Side-chain swaps in a nanobody directed at a bacterial PilZ domain-containing protein

The target, a bacterial PilZ domain-containing protein, had the sequence: MTSPMERRRFSRITVSLPVEYHTRLPDTDAPFQGQGVLRDISLGGTYFHVDPDTSFQPGQILSLTVFAPLPYLEDTDITHLQATGEVIRFDPPAPNRPQAGVALNFLGDLTFCTTPAQPMF

The starting binder, a nanobody (VHH), had the sequence: QVQLQESGGGLVQPGGSLRLSCAASGDISSIALFGWYRQSPGKQRELVATITSDGFILHVYSVKGRFTISRENAKNAWYLQMNSLKPEDTGVYYCHANLRSGGYSWGQGTQVTVSS

Predicted structure:
Amino acid sequence: MTSPMERRRFSRITVSLPVEYHTRLPDTDAPFQGQGVLRDISLGGTYFHVDPDTSFQPGQILSLTVFAPLPYLEDTDITHLQATGEVIRFDPPAPNRPQAGVALNFLGDLTFCTTPAQPMF
Amino acid sequence: QVQLQESGGGLVQPGGSLRLSCAASGDISSIALFGWYRQSPGKQRELVATITSDGFILHVYSVKGRFTISRENAKNAWYLQMNSLKPEDTGVYYCHANLRSGGYSWGQGTQVTVSS
Repeated sequence: MTSPMERRRFSRITVSLPVEYHTRLPDTDAPFQGQGVLRDISLGGTYFHVDPDTSFQPGQILSLTVFAPLPYLEDTDITHLQATGEVIRFDPPAPNRPQAGVALNFLGDLTFCTTPAQPMF
Repeated sequence: QVQLQESGGGLVQPGGSLRLSCAASGDISSIALFGWYRQSPGKQRELVATITSDGFILHVYSVKGRFTISRENAKNAWYLQMNSLKPEDTGVYYCHANLRSGGYSWGQGTQVTVSS
């Protein structure tokens, strides 16, 4: 029987996939959304890159969509993953990495979706 | 169902250019998200660029400014213009489409080799 800590330490895979995020700005409650590129993902969380003029704060809640082709799921009808998560770290752009980075902890289970993706646009 | 077929790969010297094409047939109107992916020897397949049905474009950082994804609606075709090619760009390039009806489709791949 695995401990709660070991259940959070799922195998983390490195994969480059398109992602889309949605949130609401804390001061205005206005919708805010954008795209990025996944760097890695586990059942418990993810790290992804966003446009350098984008920023987030720890504690901010995001809805995240990760689009296929998903490793180990290519023989299925699954088109995307859906998750809600909390930002635990934001890495601003740096001279050797012009994109910003976001570390996100998932607040619940990943949803594996077969319905058509709803791209931001 | 949708069928995808890549073309335009080949051997090119560093600094050169290639244009990849992906022709689609079948239920074209079901394509919601189109992407180019590549797989280099010994590496996992990786995203290169995407374009949504509404025309929103994403390029990964390693190709930004050098590669351009585009779509020609009249021909049901998508393209990847690849300029300033580097040996690191060598790999098999695949087109991929996510479908509004659910599911997805892959092309068979086209080899791009960047070598002196």

The site combined target strands carrying S16, L17, P18, Q35, V37 and F67 with loop residues including A68, P69, E74 and the terminal F121. The binder's CDR2 lay against P18, Q35, V37 and F121, its CDR1 against F67 and its CDR3 against A68, P69 and E74, with framework residues adding further contact. Residues are numbered sequentially along each chain, not by an antibody scheme.

All structures and binding effects described here were computed, and none was measured. Each candidate was made by swapping binder residues in the best design so far, called the template, and was compared with it.

(1) The first candidate carried H96N/S101N in CDR3. H96 had rested against target A68 and P69, while S101 only grazed target P116. The candidate scored below the starting design, which remained the template. No reliable binding arrangement emerged. Asparagine may have been a poor substitute for a flat ring lying against proline, but the two swaps could not be separated.

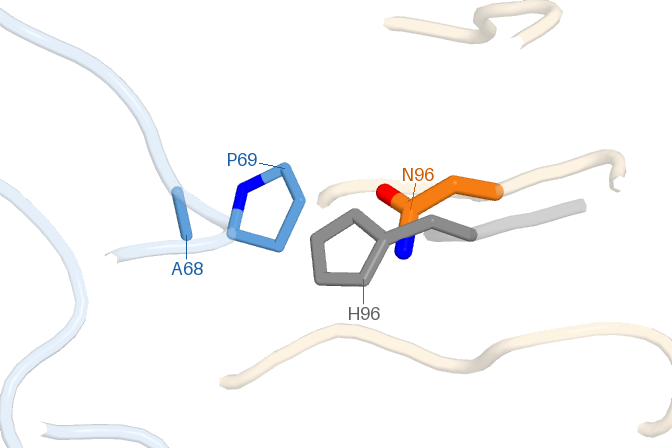
H96N is shown beside target A68 and P69, with the old side chain in gray, the new one in orange and target residues in blue. Each close-up shows one of several predicted models, with close polar atoms joined by dashes; the text counts only contacts that most of the models share.

(2) D54Y/H96Y/L99W introduced three aromatic side chains. D54 in CDR2 had touched target F121, H96 had met target A68 and P69, and L99 had brushed target P116. This candidate came out far behind in the prediction. It could not be placed on the target with confidence. The added bulk may have crowded the interface, although no single ring could be blamed.

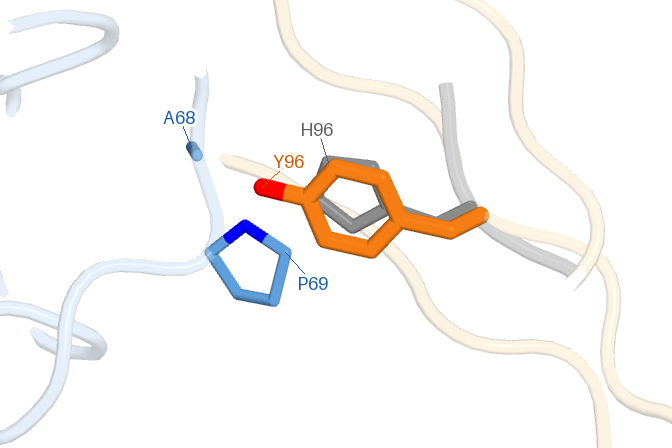
H96Y is shown with target A68 and P69.

(3) T52Q/D54A altered CDR2, where T52 had barely reached target Q35, P119 and F121, and D54 had lain against F121. Predicted affinity rose, and the candidate became the template. Q52 formed hydrogen bonds with target E20 and Q35 and leaned on P119, while A54 kept the F121 contact. Elsewhere, binder K64 gained a salt bridge with target D51, and binder L47 lost a hydrogen bond between its backbone and that of target S16. Glutamine's longer reach plausibly helped, as might the removal of a charge beside a phenyl ring, but the gain belonged to the pair.

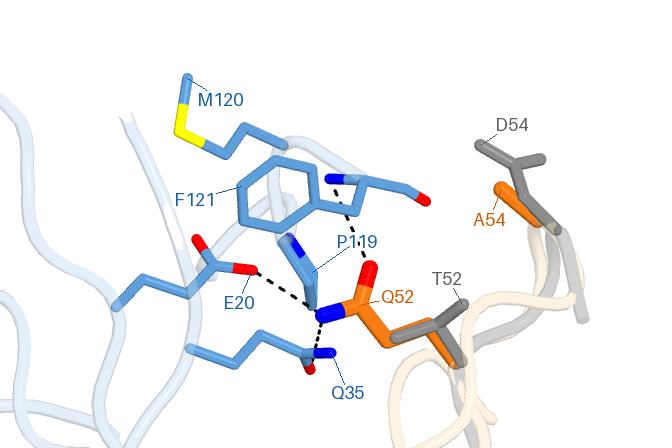
T52Q/D54A is shown with target E20, Q35, P119 and F121.

(4) L33V shortened a CDR1 side chain that had pressed against target F67. The candidate was inferior by the score and was set aside. V33 no longer met F67 and made only glancing contact with target P119, suggesting that valine was too small to fill this hydrophobic space.

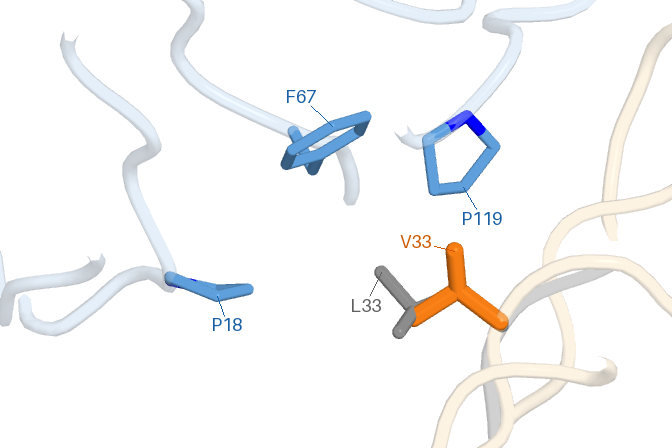
L33V is shown with target P18, F67 and P119.

(5) L58D replaced a CDR2 leucine that had sat on target P18, Q35 and V37. Predicted affinity fell steeply. The candidate had no dependable modelled position on the target. Leucine had covered a largely nonpolar patch of the strands, and a short polar side chain probably could not do so, particularly one whose charge is costly to bury.

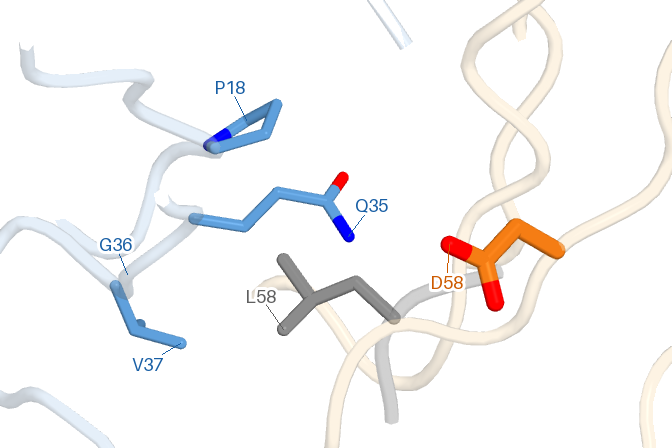
L58D, laid onto the template's pose, is shown with target P18, Q35, G36 and V37.

(6) Q52I exchanged the amide that had bonded to target E20 and Q35, and touched P119, for a branched hydrocarbon. The candidate scored far below the template. I52 rested on Q35 but could form neither side-chain hydrogen bond. The salt bridge from binder R45 to target E74 also disappeared, as did the bond from binder N98 to the target A68 backbone. The polar tip of Q52 therefore seemed to help seat the whole binder.

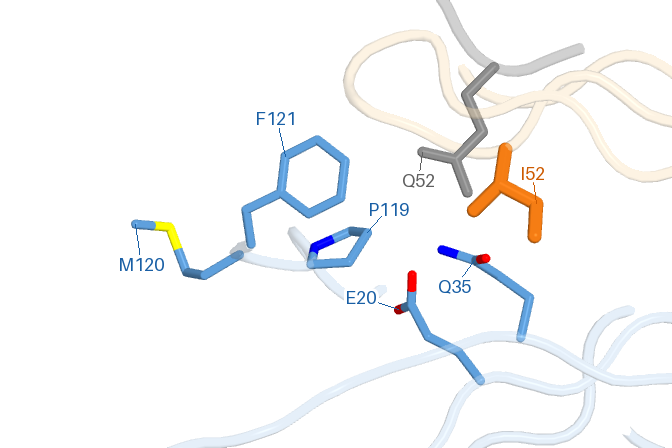
Q52I is shown with target E20, Q35, P119 and F121.

(7) F56V reduced the CDR2 residue that had lain against target F121. This candidate came out ahead in the prediction and took over as the template. V56 still touched F121, so an aromatic ring was unnecessary there. A compact side chain may have fitted the end of the target chain more easily, though the contacts alone did not explain the gain.

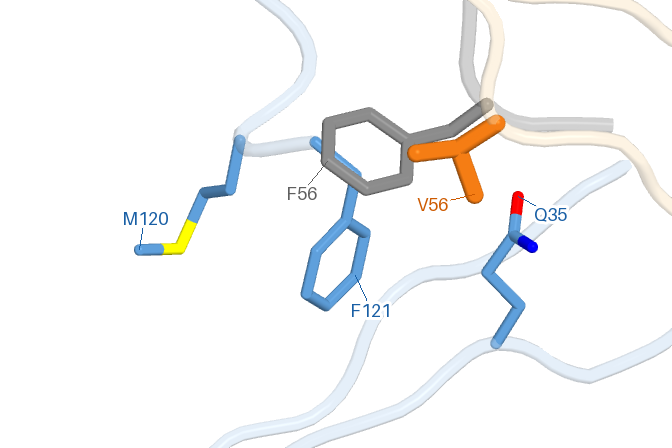
F56V is shown with target Q35, M120 and F121.

(8) N98D turned an amide into a carboxylate in CDR3, where N98 had been hydrogen-bonded to the backbone of target A68. Predicted affinity dropped sharply, and no trustworthy complex was obtained. Aspartate is nearly the same shape as asparagine, but it is charged and its side chain cannot ordinarily donate a hydrogen bond. If N98 donated to the A68 carbonyl, that difference would account for the loss.

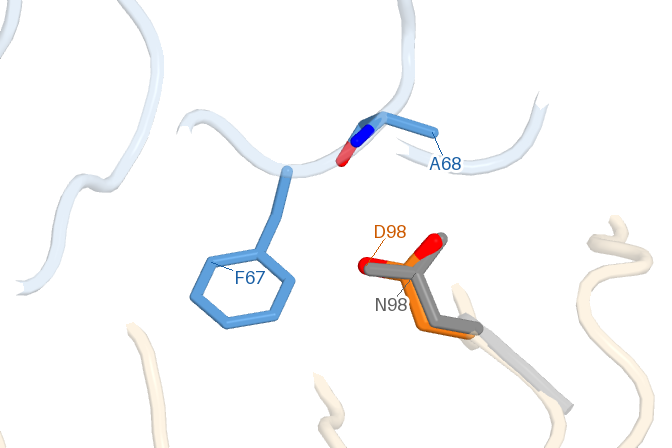
N98D, laid onto the template's pose, is shown with target F67 and A68.

(9) A32K/I57Y/Y104Q changed all three CDRs. A32 had skimmed target P119, I57 had made a backbone hydrogen bond to target Q35, and Y104 had lain on target A68 and E74 while bonding to the E74 backbone. By the score, the candidate was far inferior. The binder shifted: K32 gained a salt bridge with target E20 and touched F67, but Y57 held no stable contact and Q104 only brushed target A68 and P69. The salt bridge from binder R45 to target E74 and the backbone bond from binder L47 to target S16 were lost. One new charge pair evidently did not offset these scattered losses.

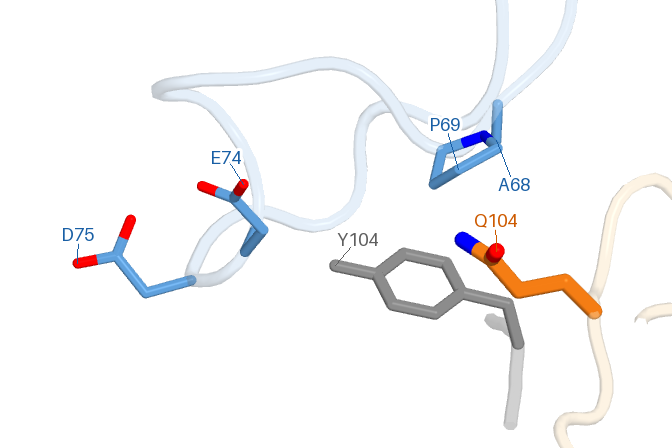
Y104Q is shown with target A68, P69, E74 and D75.

(10) The next candidate carried Q52L/V56L/R100S. Q52 had bonded to target E20 and Q35 and touched P119 and F121, V56 had met F121, and R100 in CDR3 had rested on target Q118. It finished far behind the template in the prediction, with no convincing placement. Leucine, like isoleucine, could not supply the hydrogen bonds of Q52, which made that swap a likely contributor, though it was not isolated.

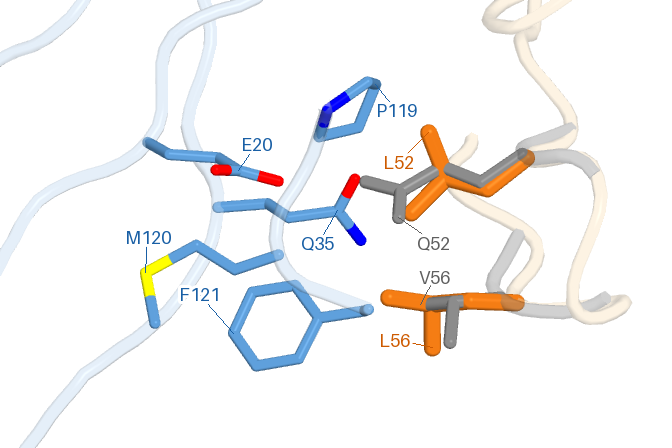
Q52L/V56L, laid onto the template's pose, is shown with target E20, Q35, P119 and F121.

(11) L58S/S101K/G103F combined one CDR2 swap with two in CDR3. L58 had covered target P18, Q35 and V37, whereas S101 and G103 had only skirted target P116 and T79, respectively. The candidate scored far lower than the template, and its position on the target was uncertain. The result agreed with L58D in suggesting a need for nonpolar bulk at 58, although the larger CDR3 residues may also have interfered.

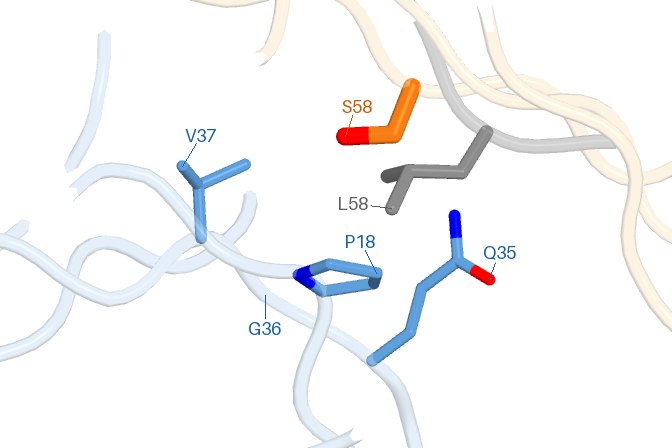
L58S is shown with target P18, Q35, G36 and V37.

(12) R100S, now made alone, removed the arginine that had leaned on target Q118. The candidate was superior by the score and became the template. S100 made only faint contact with target P116 and Q118, so no new interaction explained the gain; shedding a long, flexible, charged side chain may have been enough. The result also pointed to Q52L, V56L or both as the source of the loss in candidate 10.

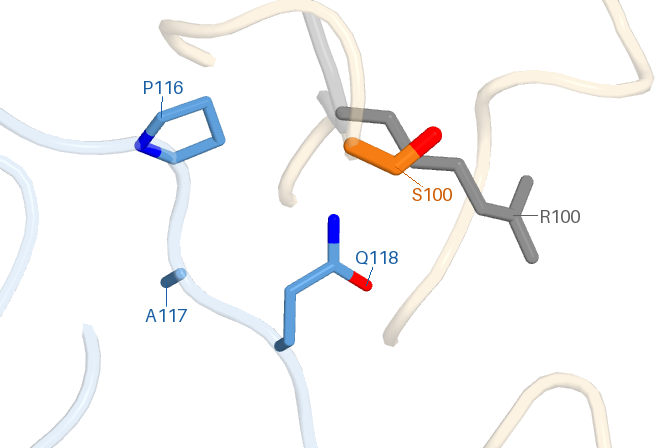
R100S is shown with target P116, A117 and Q118.

(13) Q52H/V56N/H96L changed three contacting residues. Q52 had bonded to target E20, Q35 and the F121 backbone, V56 had rested on F121, and H96 had met target A68 and P69. Predicted affinity fell, and the template was retained. H52 barely reached E20, N56 left F121 and only grazed Q35, and L96 kept P69 alone. Binder I57 also lost its backbone bond to target Q35, and binder Y37 its contact with target P69. The loosening of CDR2 was a plausible cause, though no swap could be singled out.

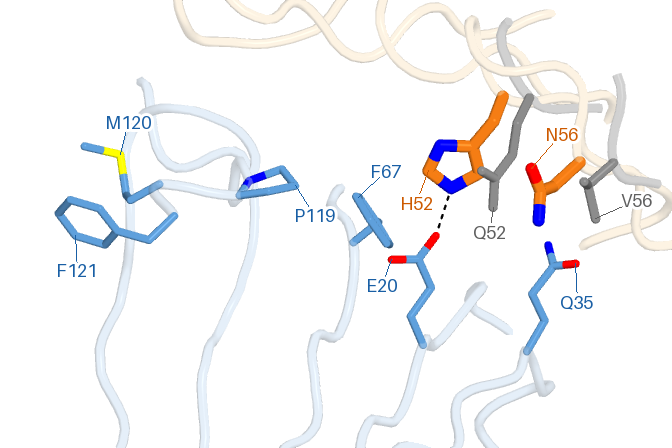
Q52H/V56N is shown with target E20, Q35, P119 and F121.

(14) L33I/I57T/Y104H placed one swap in each CDR. L33 had touched target F67, I57 had made its backbone bond to target Q35, and Y104 had lain against target E74 and bonded to its backbone. The candidate scored above the template and replaced it. I33 met both F67 and target P119, T57 preserved the backbone bond, and H104 rested on target P69 and E74 without the tyrosine's hydrogen bond. Binder V56 also gained a hydrogen bond between its backbone and that of target F121. A closer fit to the target's loops may have been responsible, but the three swaps shared the credit.

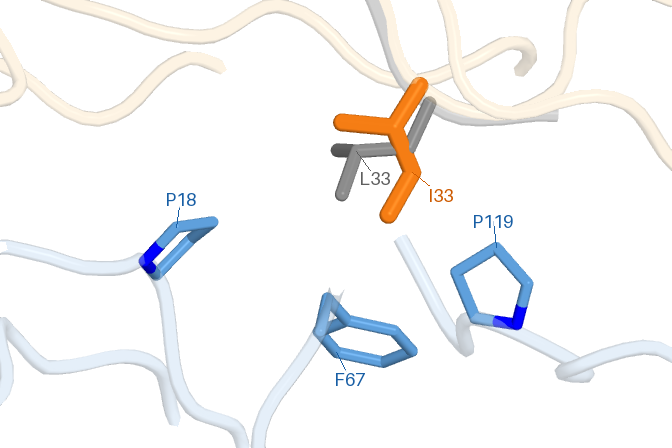
L33I is shown with target P18, F67 and P119.

(15) A32L/N98W/S101V enlarged three side chains. A32 had sat on target P119, N98 had touched target A68 and bonded to its backbone, and S101 had lightly met target P116. The prediction put this candidate far behind. W98 spread over target F67, A68, T79, P116, A117 and P119 and bonded to the T79 backbone in place of that of A68. L32 and V101 hardly engaged the target. The broader contact apparently did not compensate for losing the A68 bond or loosening position 32.

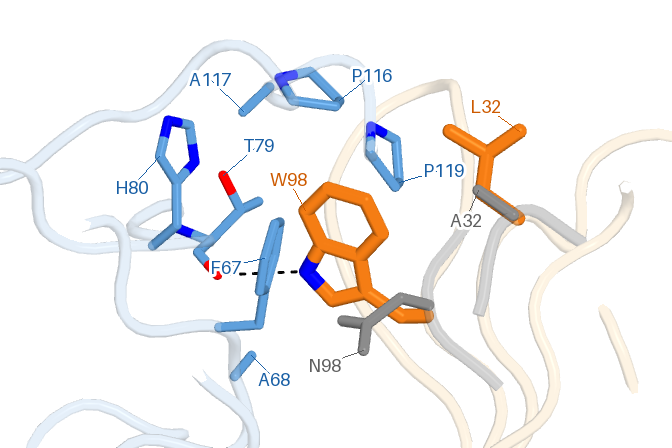
N98W/A32L is shown with target F67, A68, T79, P116, A117 and P119.

(16) V56M/N98M introduced two methionines. V56 had packed against target F121 and bonded to it through the backbone, while N98 had touched target A68 and bonded to its backbone. The candidate scored below the template. M56 stayed on F121 and M98 reached target F67, A68, T79 and A117, but both hydrogen bonds were gone. Binder H104 gained a bond to the target E74 backbone. Again, wider nonpolar contact seemed a poor exchange for the lost bonds, although neither swap was tested alone.

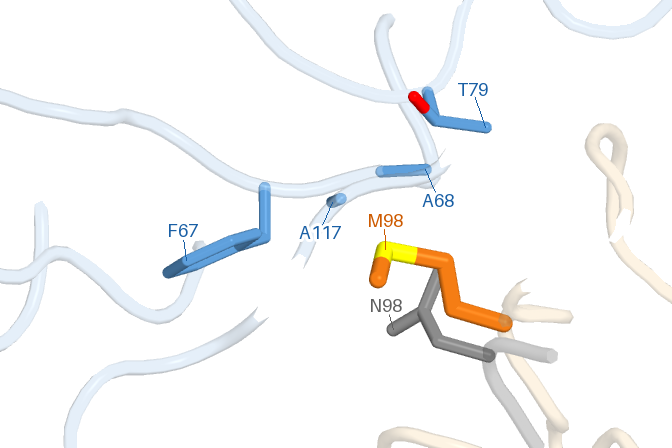
N98M is shown with target F67, A68, T79 and A117.

(17) I33V removed one carbon from the side chain that had met target F67 and P119. Predicted affinity declined, and the template stood. V33 retained both contacts, but the backbone bond between binder V56 and target F121 was lost. Together with L33V, this suggested that valine underfilled the position, here perhaps unsettling the target's nearby tail.

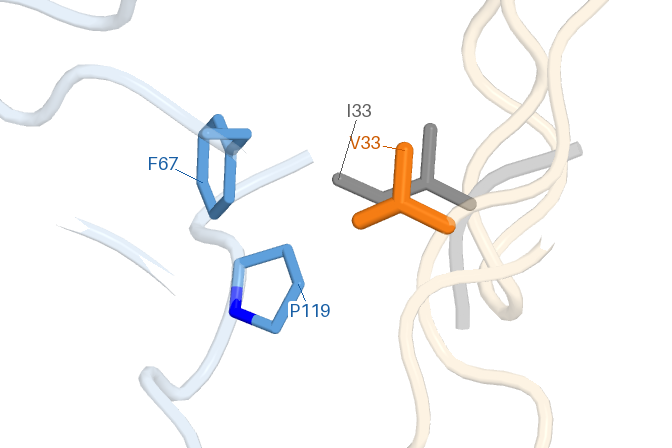
I33V is shown with target F67 and P119.

The best design overall was candidate 14, which carried L33I/T52Q/D54A/F56V/I57T/R100S/Y104H. It scored far above the starting design, and its interface was predicted with confidence. Its sequence was: QVQLQESGGGLVQPGGSLRLSCAASGDISSIAIFGWYRQSPGKQRELVATIQSAGVTLHVYSVKGRFTISRENAKNAWYLQMNSLKPEDTGVYYCHANLSSGGHSWGQGTQVTVSS

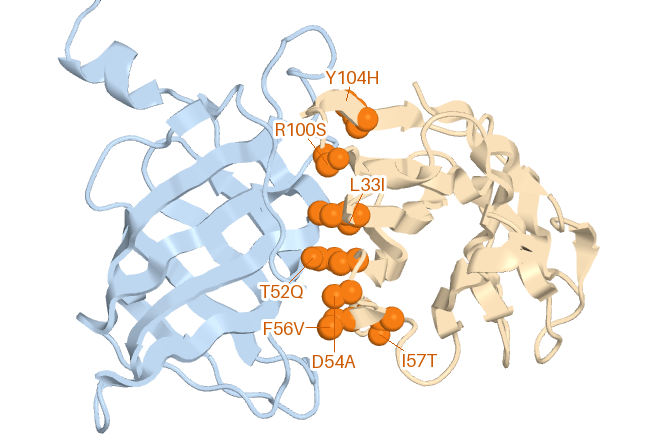
The whole final complex is shown with the target in pale blue, the binder in pale orange and the side chains that differ from the start as orange spheres.

The predictions favored a binder that joined closely fitted hydrophobic side chains to a few well-placed amides. Single swaps gave the clearest support to leucine at 58 over target P18, Q35 and V37, isoleucine or leucine at 33 against target F67, glutamine at 52 bonding to target E20 and Q35, and asparagine at 98 bonding to the target A68 backbone. They also favored valine over phenylalanine at 56, beside target F121, and serine over arginine at 100. Alanine at 54 and histidines at 96 and 104, the latter two against target P69, were supported only by combined swaps. Framework contacts completed the modelled interface without being varied: binder L47 and V60 lay on the target strands, Y37 and W106 on target P69, and Y61 on target P98 and Q99, while K64 paired with target D51. The predictions argued against short polar residues at 58, aliphatic residues at 52, valine at 33 and aspartate at 98, and, less directly, against trading the hydrogen bond at 98 for a larger hydrophobic surface.